Antibody Fv design against a mycobacterial polyketide cyclase

The site on this polyketide cyclase, from an unclassified Mycobacterium, poses a problem of mixed chemistry. Acidic and basic side chains sit beside small hydrophobic ones across strands and loops, so a binder has to bury nonpolar surface without leaving charges or backbone groups unpartnered. All structures and binding effects described here, however plausible, are computed rather than measured.

Target sequence: MVEPVVVEHSRSMSVGVEDAFHGTLMMDVPAVFHRWYGPFPPIRQVLNEPNKWGTVGQTRTLKMAGGGSTLEELTKVDAPHCFAYHVGNIKGPLSLAASGIDGEFEFTPADTGTKTTWRWTVYPRSALTRPAVAMLGKAWHGWARQALDELSERLVH

Starting Fv: VH: QVQLVQSGGEVKKPGASVKVSCKASGYLSENDVISWVRQAPGQGLEWMGWIIVLNGNTKYAQKVQGRVSMTIDTHTSTANMELRSLRSDDTAVYYCAKSHLILHRRKYYSTADVWGQGTTVTVSS VL: DVVMTQSPLSLPVTLGQPASISCRSSQSLFHPNLRSLLSWFQQRPGQSPRRLIYKVSKRDSGVPDRFSGSGSGTDFTLKISRVEAEDVGVYYCMQSLYLPLTFGGGTKVEIK

Predicted complex (target, then binder):
């Protein structure tokens, strides 16, 4: 078994856990992910999203700039504490290095709001591709910071 | 936090059936799983089975398979467990417990986060 | 079925002293994606069970930080750093990786 690459980033949000949870789950994904960050493209479209996103087993397709796409499946919804999803059917350069990604958002009460933690567990295709996945993981932290900063602004307004 | 309130205790004779209800204070989410756990006097905890709110799918422990039925009424946010053909060794406190559903590769997983207060079922001649 | 074996069965402790409860599974609870689905419950006298710890080491909301969980594979431990009078009761581990869900036999914590 090839050891996965785990990365996470946390940010304080100026809203309570209920608002952080629901605002994050229901975020306008293209609006939050509208910019490039190194190898991470903006997300242009969300396709095949159910009318009421938030039930385990639901799927949606994300389309990225440059022609890539992924399928997201909700795997855990424990409101208002956390939700998790699996990223599969990866199309694009990442598909050569990784077979899938498990994502999770956690929401912890803090004195003046919520600590939001975003985590990816990236599964390399092989021991040979793991170094490339690890390098991508180093870049991921900046992308996650950029995304959570954008999300934070949108949660308040 | 959702609270689980169970129906009152019952005294039954061998061969009878009992139905224990478990009502959630809010509503049950499609992302919830309701487990039933019993505890015989002076004994430990024994998982009897669960029901998944999303699709009504059940899993029962082998020891009670064939004698137990678990249902959910989403309109009233009430889970029900019926145990038939009661025996004296079914005397126990019966608990419902709720937790979230985890999906991985088409298999479901859960635990037992929130517990009801328990319902005493006594089976005696 | 996965058998969960707890030790000790009875644990008399002095107030303010640490307590340690062992839970051993008959097969590994490791999952490459889900890790270990191992929970700890407290049942005070006359009350329903209350979950303290899930996923081996994660404390539920409102659970004092004197409770901690650890372990991997087949061996798991619940520790109480300083036992208080309210900690009296029976403690159960439970695995939820395999069906049926199975509990340990319980460890009775009492003040001596």
């Amino acid at each position: 078994m090839v050891e996965p690459v785990v990365v996470e980033h946390s940010r304080s949000m100026s809203v309570g856990v209920e608002d952080a949870f629901h605002g994050t789950l229901m975020m306008d994904v293209p609006a939050v992910f509208h910019r490039w960050y190194g190898p991470f493209p903006p997300i242009r479209q969300v396709l095949n999203e159910p009318n009421k996103w938030g039930t385990v087993g639901q799927t949606r397709t994300l389309k990225m700039a440059g022609g890539g796409s992924t399928l997201e499946e909700l795997t855990k919804v424990d409101a208002p504490h956390c939700f998790a999803y699996h990223v599969g059917n990866i199309k694009g350069p990442l598909s050569l290095a990784a077979s899938g990604i498990d994502g999770e958002f956690e929401f912890t009460p803090a004195d003046t709001g919520t600590k939001t933690t975003w985590r990816w567990t990236v599964y390399p295709r092989s021991a040979l591709t793991r170094p490339a996945v690890a390098m991508l993981g180093k870049a991921w932290h900046g992308w996650a910071r950029q995304a959570l900063d954008e999300l934070s602004e949108r949660l308040v307004h | 936090q959702v609270q689980l309130v169970q129906s009152g205790g019952e005294v039954k004779k061998p061969g009878a059936s009992v139905k224990v209800s478990c009502k959630a204070s809010g509503y049950l989410s499609e992302n919830d799983v309701i487990s039933w756990v019993r505890q015989a006097p002076g004994q430990g905890l024994e998982w009897m089975g669960w029901i998944i709110v999303l699709n009504g799918n059940t899993k029962y422990a082998q020891k009670v398979q064939g004698r137990v039925s678990m249902t959910i009424d989403t309109h009233t946010s009430t889970a029900n467990m019926e145990l038939r053909s009661l025996r004296s060794d079914d005397t126990a406190v019966y608990y419902c417990a709720k937790s979230h559903l985890i999906l991985h590769r088409r298999k479901y997983y859960s635990t037992a986060d929130v517990w009801g207060q328990g319902t005493t079922v006594t089976v005696s001649s | 079925d996965v058998v969960m074996t707890q030790s000790p069965l009875s644990l008399p402790v002095t107030l303010g002293q640490p307590a340690s409860i062992s839970c051993r599974s008959s097969q590994s609870l490791f999952h490459p994606n889900l890790r270990s689905l191992l929970s700890w419950f407290q049942q005070r006298p006359g009350q329903s069970p209350r979950r303290l710890i899930y996923k081996v080491s994660k404390r539920d909301s409102g659970v004092p930080d004197r409770f901690s969980g650890s372990g991997s594979g087949t061996d798991f431990t619940l520790k109480i750093s300083r036992v208080e009078a309210e900690d009296v009761g029976v403690y159960y581990c439970m695995q939820s990786l395999y069906l049926p869900l199975t509990f340990g036999g319980g460890t009775k914590v009492e003040i001596k």

Numbering is sequential along each chain. Initially, heavy-chain Glu30 and Asn31 (CDR-H1) and Leu54 (CDR-H2) meet the target loop from Gly54 to Val56. Heavy-chain residues 100 to 103 (CDR-H3) lie against target Val56 and the strand from Glu73 to Asp78. Light-chain Pro32 and Asn33 (CDR-L1) reach target Met1 and Tyr123. Each trial modifies the current lead, which begins as this starting design.

1. With heavy-chain L101D and I102E, binding is expected to decrease sharply relative to the current lead. Leu101 rests against target Val56 and Ile102 against target Lys76, but the variant cannot be placed reliably. Two carboxylates probably make poor substitutes for these hydrophobic contacts, even beside a lysine.

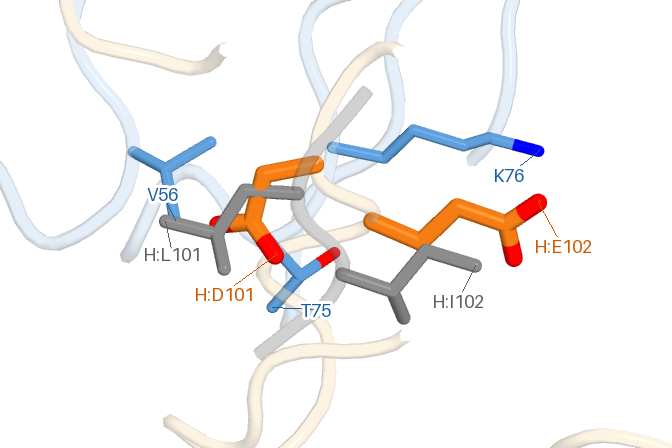
Heavy-chain L101D and I102E laid onto the earlier pose near target Val56 and Lys76, with old side chains gray, new ones orange and target residues blue. Here and below, any dashes link polar atoms that lie close in one sampled model; the text follows the consensus of the predictions, so the two can differ.

2. When heavy-chain N31Q and light-chain N33D and K58D are modeled, the complex is strongly destabilized. Asn31 hydrogen-bonds to the backbone of target Gly54 and Val56, Asn33 bonds to target Tyr123, and Lys58 has no steady contact. The variant's pose is uncertain, but glutamine's extra length could misplace the amide at position 31.

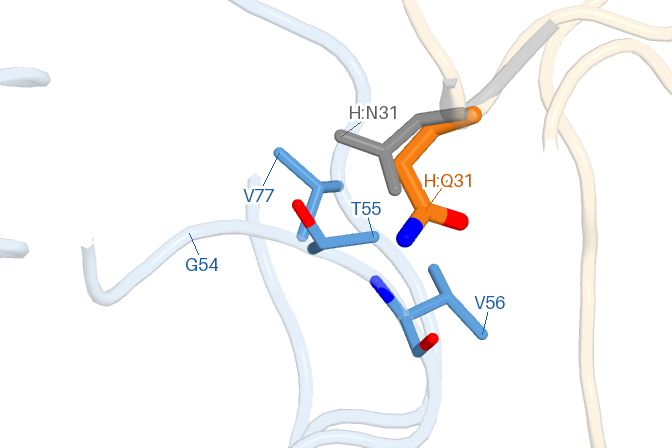
Heavy-chain N31Q laid onto the earlier pose near target Gly54, Val56 and Val77.

3. Heavy-chain L54Q with light-chain N33G yields a binder predicted to grip the target more firmly. Where Leu54 leans on target Thr55, Gln54 hydrogen-bonds to the target's Val56 backbone. This may outweigh the losses: Gly33 only grazes target Tyr123, heavy-chain Glu30 stops nestling against Thr55, and heavy-chain His100 loses its bond to target Asp78. The variant becomes the current lead.

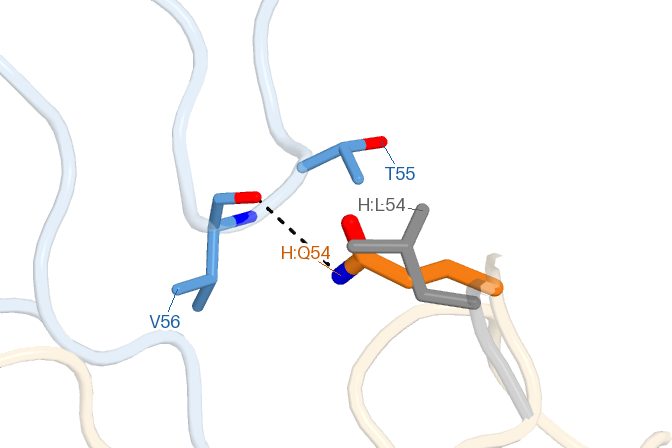
Heavy-chain L54Q beside target Thr55 and Val56.

4. Carrying heavy-chain N31W and L103E, the Fv is predicted to be a far weaker binder, and no dependable pose emerges. Tryptophan is unlikely to reproduce the backbone bonds of Asn31. Glutamate would put a negative charge where Leu103 meets target Val56 and the already negative Glu73.

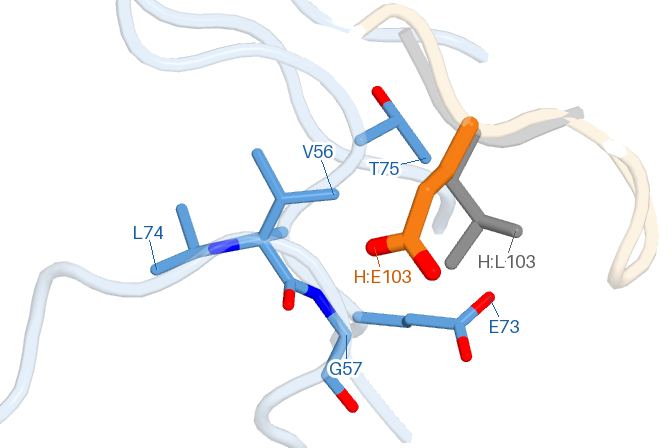
Heavy-chain L103E laid onto the earlier pose near target Val56, Glu73 and Thr75.

5. What heavy-chain E30D and N31T with light-chain K55Y produce is much weaker predicted binding. The new contacts are unresolved, but the shorter side chains may miss Glu30's hydrogen bond to target Thr55 and Asn31's bonds to the target backbone. Removing the charge of Lys55 near target Lys76 does not rescue the combination.

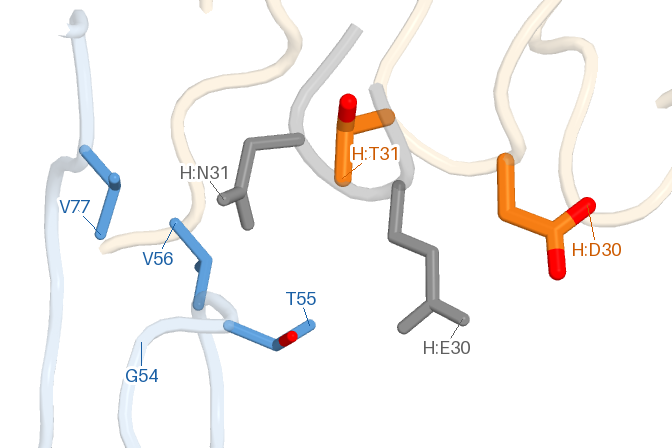
Heavy-chain N31T and E30D near target Gly54, Thr55 and Val56.

6. The computed outcome for heavy-chain E30M, L101D and I102S is a large loss, with no trustworthy placement. Methionine lacks the carboxylate that bonds to target Thr55, while aspartate and serine offer little nonpolar surface to target Val56 and Lys76.

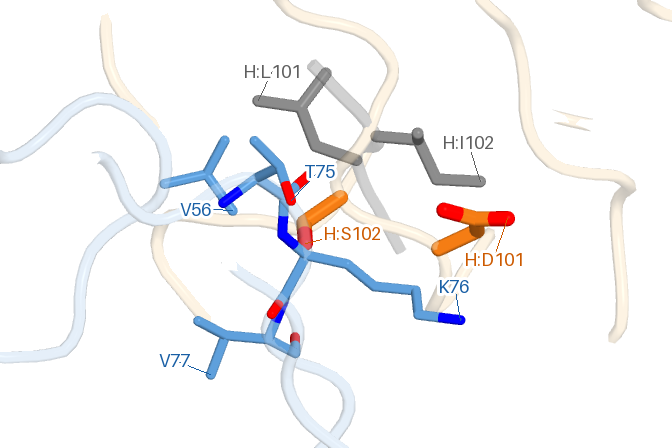
Heavy-chain L101D and I102S laid onto the earlier pose near target Val56 and Lys76.

7. With heavy-chain S99G, H100L and R106G, binding is expected to increase. His100 contacts target Lys76 and Asp78, whereas Leu100 contacts only Asp78, and positions 99 and 106 have no steady partner before or after. The contacts do not explain the gain, though the glycines might let CDR-H3 settle differently. All three mutations enter the current lead.

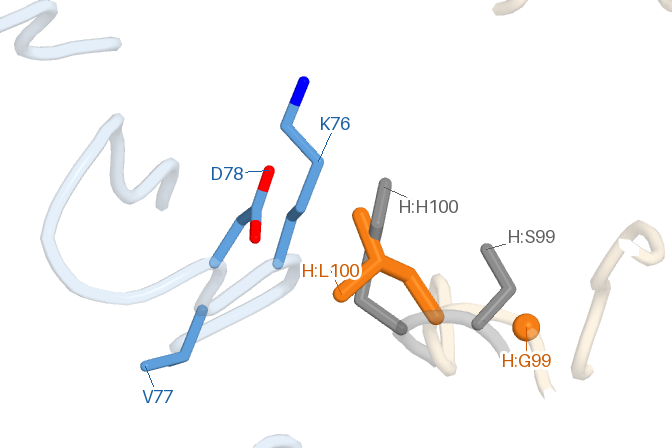
Heavy-chain H100L and S99G near target Lys76 and Asp78.

8. When heavy-chain L101V and I102W and light-chain R35Y are modeled, the complex is destabilized. Val101 and Trp102 still meet target Val56 and Lys76, and position 35 stays out of contact. However, heavy-chain Asn31 loses touch with target Val77, and heavy-chain Leu103 with Val56, suggesting that the new shapes disturb their neighbors.

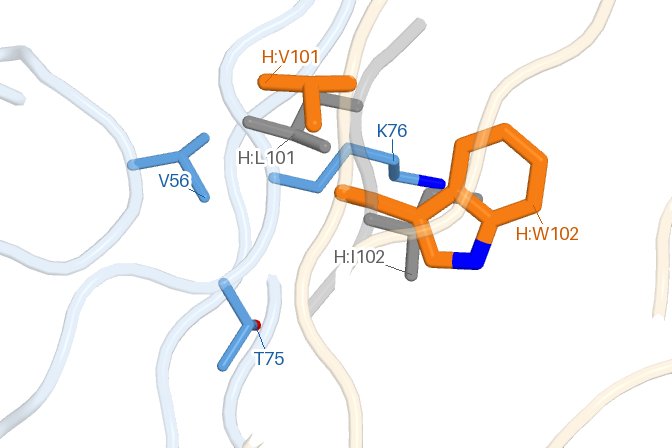
Heavy-chain I102W and L101V beside target Val56 and Lys76.

9. Heavy-chain E30P, Q54L and L100H yield a binder predicted to hold the target less firmly. Pro30 touches target Thr55 without Glu30's hydrogen bond, and Leu54 merely brushes the loop whose backbone Gln54 bonds to. His100 regains contact with target Lys76, which apparently does not make up for those losses.

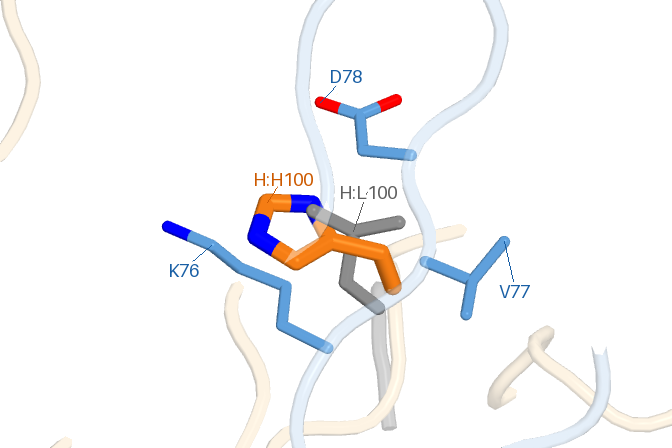
Heavy-chain L100H beside target Lys76 and Asp78.

10. Carrying heavy-chain I102Q and L103Q and light-chain R35Y, the Fv is expected to bind far more weakly. Gln102 still lies against target Lys76, and Tyr35 finds no partner. Gln103 keeps the backbone bond to target Thr75 and hydrogen-bonds to target Glu73, but gives up Leu103's close fit against Val56, Glu73 and Thr75. The new polar bond seems a poor trade for hydrophobic burial.

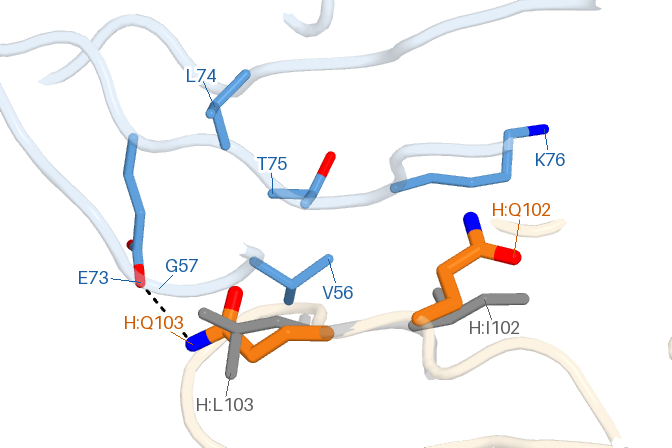
Heavy-chain L103Q and I102Q near target Val56, Glu73, Thr75 and Lys76.

11. Heavy-chain L100I and I102K with light-chain R35N produce much weaker predicted binding and no settled pose. Lys102 would bring a positive charge to target Lys76, and the branching of Ile100 may fit target Asp78 less well than leucine does. Arg35 has no steady contact to lose.

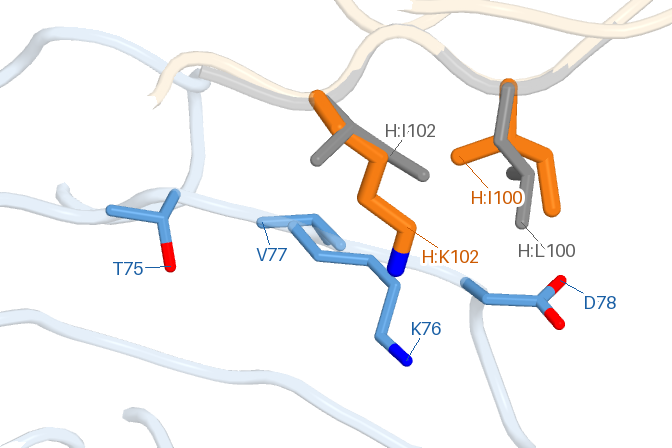
Heavy-chain I102K and L100I laid onto the earlier pose near target Lys76 and Asp78.

12. The predicted outcome for heavy-chain L103V and R105T with light-chain F30T is a loss. Val103 keeps the backbone bond to target Thr75 but lies against Val56 and Gly57, dropping Glu73. Thr105 exchanges Arg105's salt bridge to target Asp102 and hydrogen bond to target His86 for a backbone bond to Glu73. Thr30 scarcely reaches target Met1, which Phe30 contacts. New bonds from heavy-chain His104 and Gly106 apparently fail to compensate.

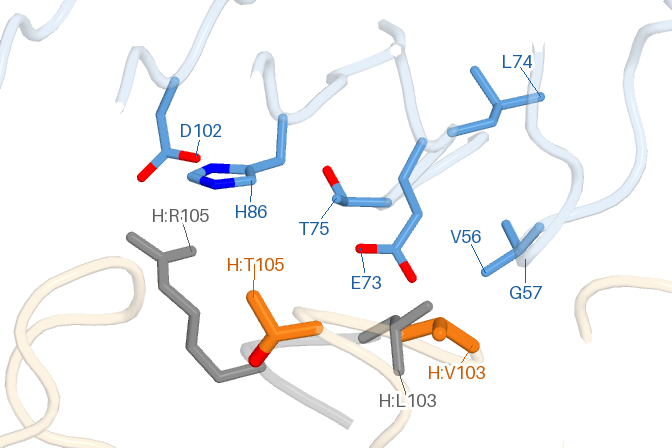
Heavy-chain L103V and R105T near target Val56, Glu73, His86 and Asp102.

13. With heavy-chain N31S, L100T and L101I, binding is expected to fall steeply, and the pose is unreliable. Serine may be too short for Asn31's bonds to the target backbone. Threonine and isoleucine both branch nearer the backbone than leucine, which could upset the fit against target Asp78 and Val56.

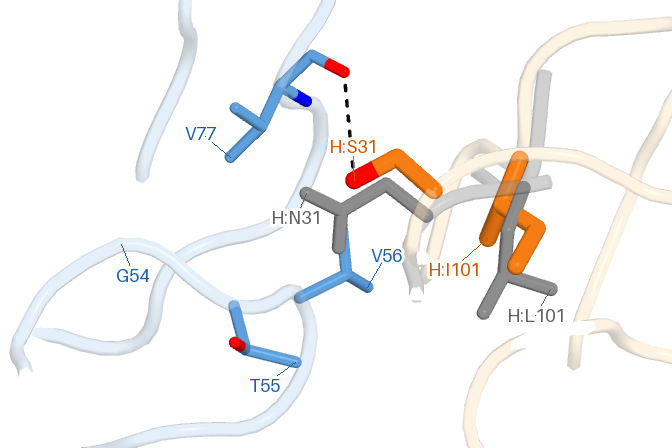
Heavy-chain N31S and L101I near target Gly54, Val56 and Val77.

14. When heavy-chain N31H, Q54S and I102T are modeled, the complex is greatly destabilized and its arrangement is in doubt. Both amides that bond to the target's Val56 backbone disappear, and threonine offers target Lys76 less hydrocarbon than isoleucine. Any of these could contribute.

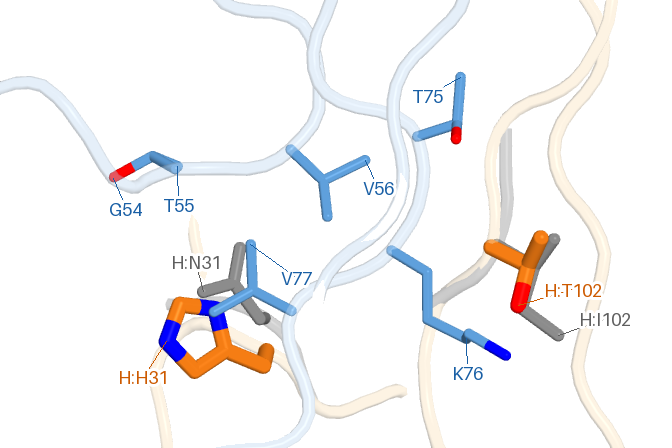
Heavy-chain N31H and I102T near target Gly54, Val56 and Lys76.

15. Heavy-chain L103F with light-chain F30I yields a looser predicted grip. Phe103 retains the backbone bond to target Thr75 but rests on Gly57 and Glu73, leaving Val56. Ile30 loses target Met1, and heavy-chain Gln54 no longer leans on target Thr55. These losses seem to outweigh new bonds from heavy-chain His104 to target Asp102 and light-chain Pro32 to target Tyr123.

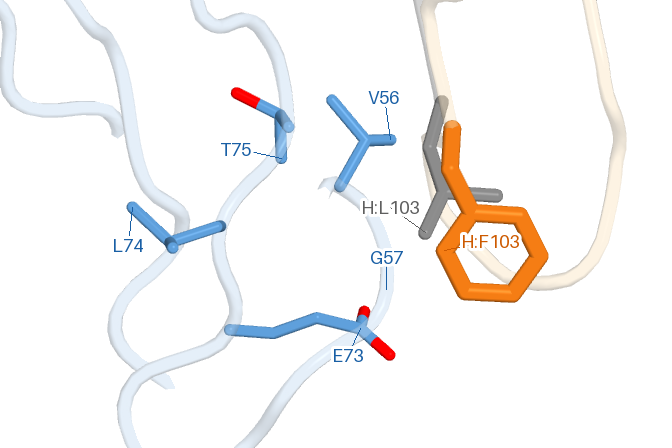
Heavy-chain L103F near target Val56, Gly57, Glu73 and Thr75.

16. Carrying light-chain P32I, R35G and L97A, the Fv is predicted to be a stronger binder. Pro32 only skims target Met1 and Tyr123, whereas Ile32 sits against both, plausibly burying more nonpolar surface. Positions 35 and 97 have no steady contact either way, but light-chain Lys55 is no longer close to target Lys76, which may ease repulsion. The variant becomes the current lead.

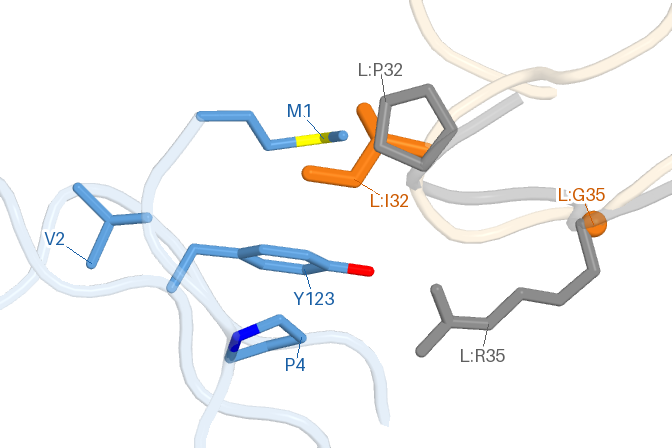
Light-chain P32I and R35G near target Met1 and Tyr123.

17. Heavy-chain L100F with light-chain G33L produces far weaker predicted binding. Phe100 adds target Lys76 to its Asp78 contact, and Leu33 presses on target Asp102, which Gly33 hardly reaches. Hydrocarbon against that carboxylate may be costly, as may the return of light-chain Lys55 toward Lys76. Added contacts from heavy-chain His104 and light-chain Ile32 do not rescue the variant.

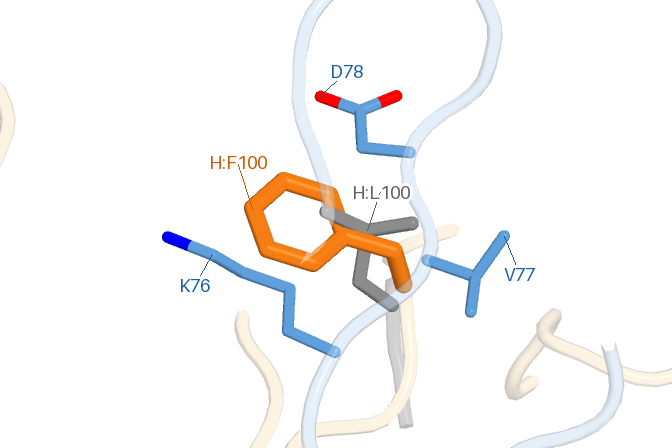
Heavy-chain L100F beside target Lys76 and Asp78.

The best design comes from trial 16 and carries heavy-chain L54Q, S99G, H100L and R106G and light-chain P32I, N33G, R35G and L97A. It is predicted to bind far better than the start, with a confidently modeled interface.

Final Fv: VH: QVQLVQSGGEVKKPGASVKVSCKASGYLSENDVISWVRQAPGQGLEWMGWIIVQNGNTKYAQKVQGRVSMTIDTHTSTANMELRSLRSDDTAVYYCAKGLLILHRGKYYSTADVWGQGTTVTVSS VL: DVVMTQSPLSLPVTLGQPASISCRSSQSLFHIGLGSLLSWFQQRPGQSPRRLIYKVSKRDSGVPDRFSGSGSGTDFTLKISRVEAEDVGVYYCMQSAYLPLTFGGGTKVEIK

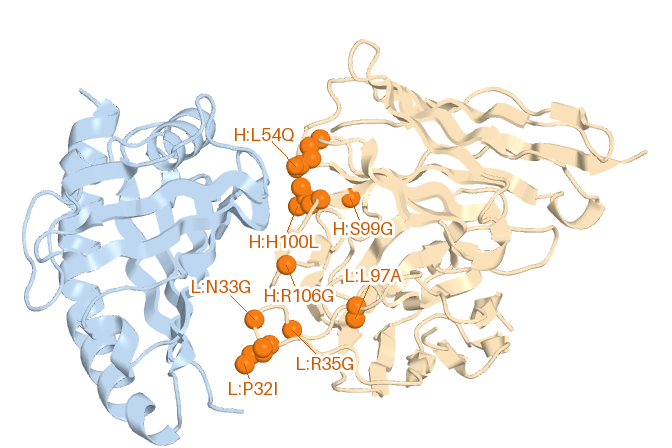
The final complex, with the target pale blue, the binder pale orange and side chains that differ from the start as orange spheres.

Since every trial combines mutations, preferences at individual positions are inferences. At the target's Gly54 to Val56 loop, the predictions favor polar side chains of the right reach: heavy-chain Glu30 for Thr55, and the amides of Asn31 and Gln54 for the backbone. Every variant that replaces Asn31 fares much worse.

Against target Val56 and the Glu73 to Asp78 strand, the predictions favor medium-sized aliphatic residues despite the nearby charges: heavy-chain Leu100, Leu101, Ile102 and Leu103, the last also bonding backbone to backbone with target Thr75. In the light chain, they favor hydrophobic Phe30 and Ile32 toward target Met1 and Tyr123, with a small residue at 33. They disfavor charged, polar or aromatic replacements at heavy-chain positions 100 to 103, even similar aliphatic swaps there, and probably positive charge near target Lys76.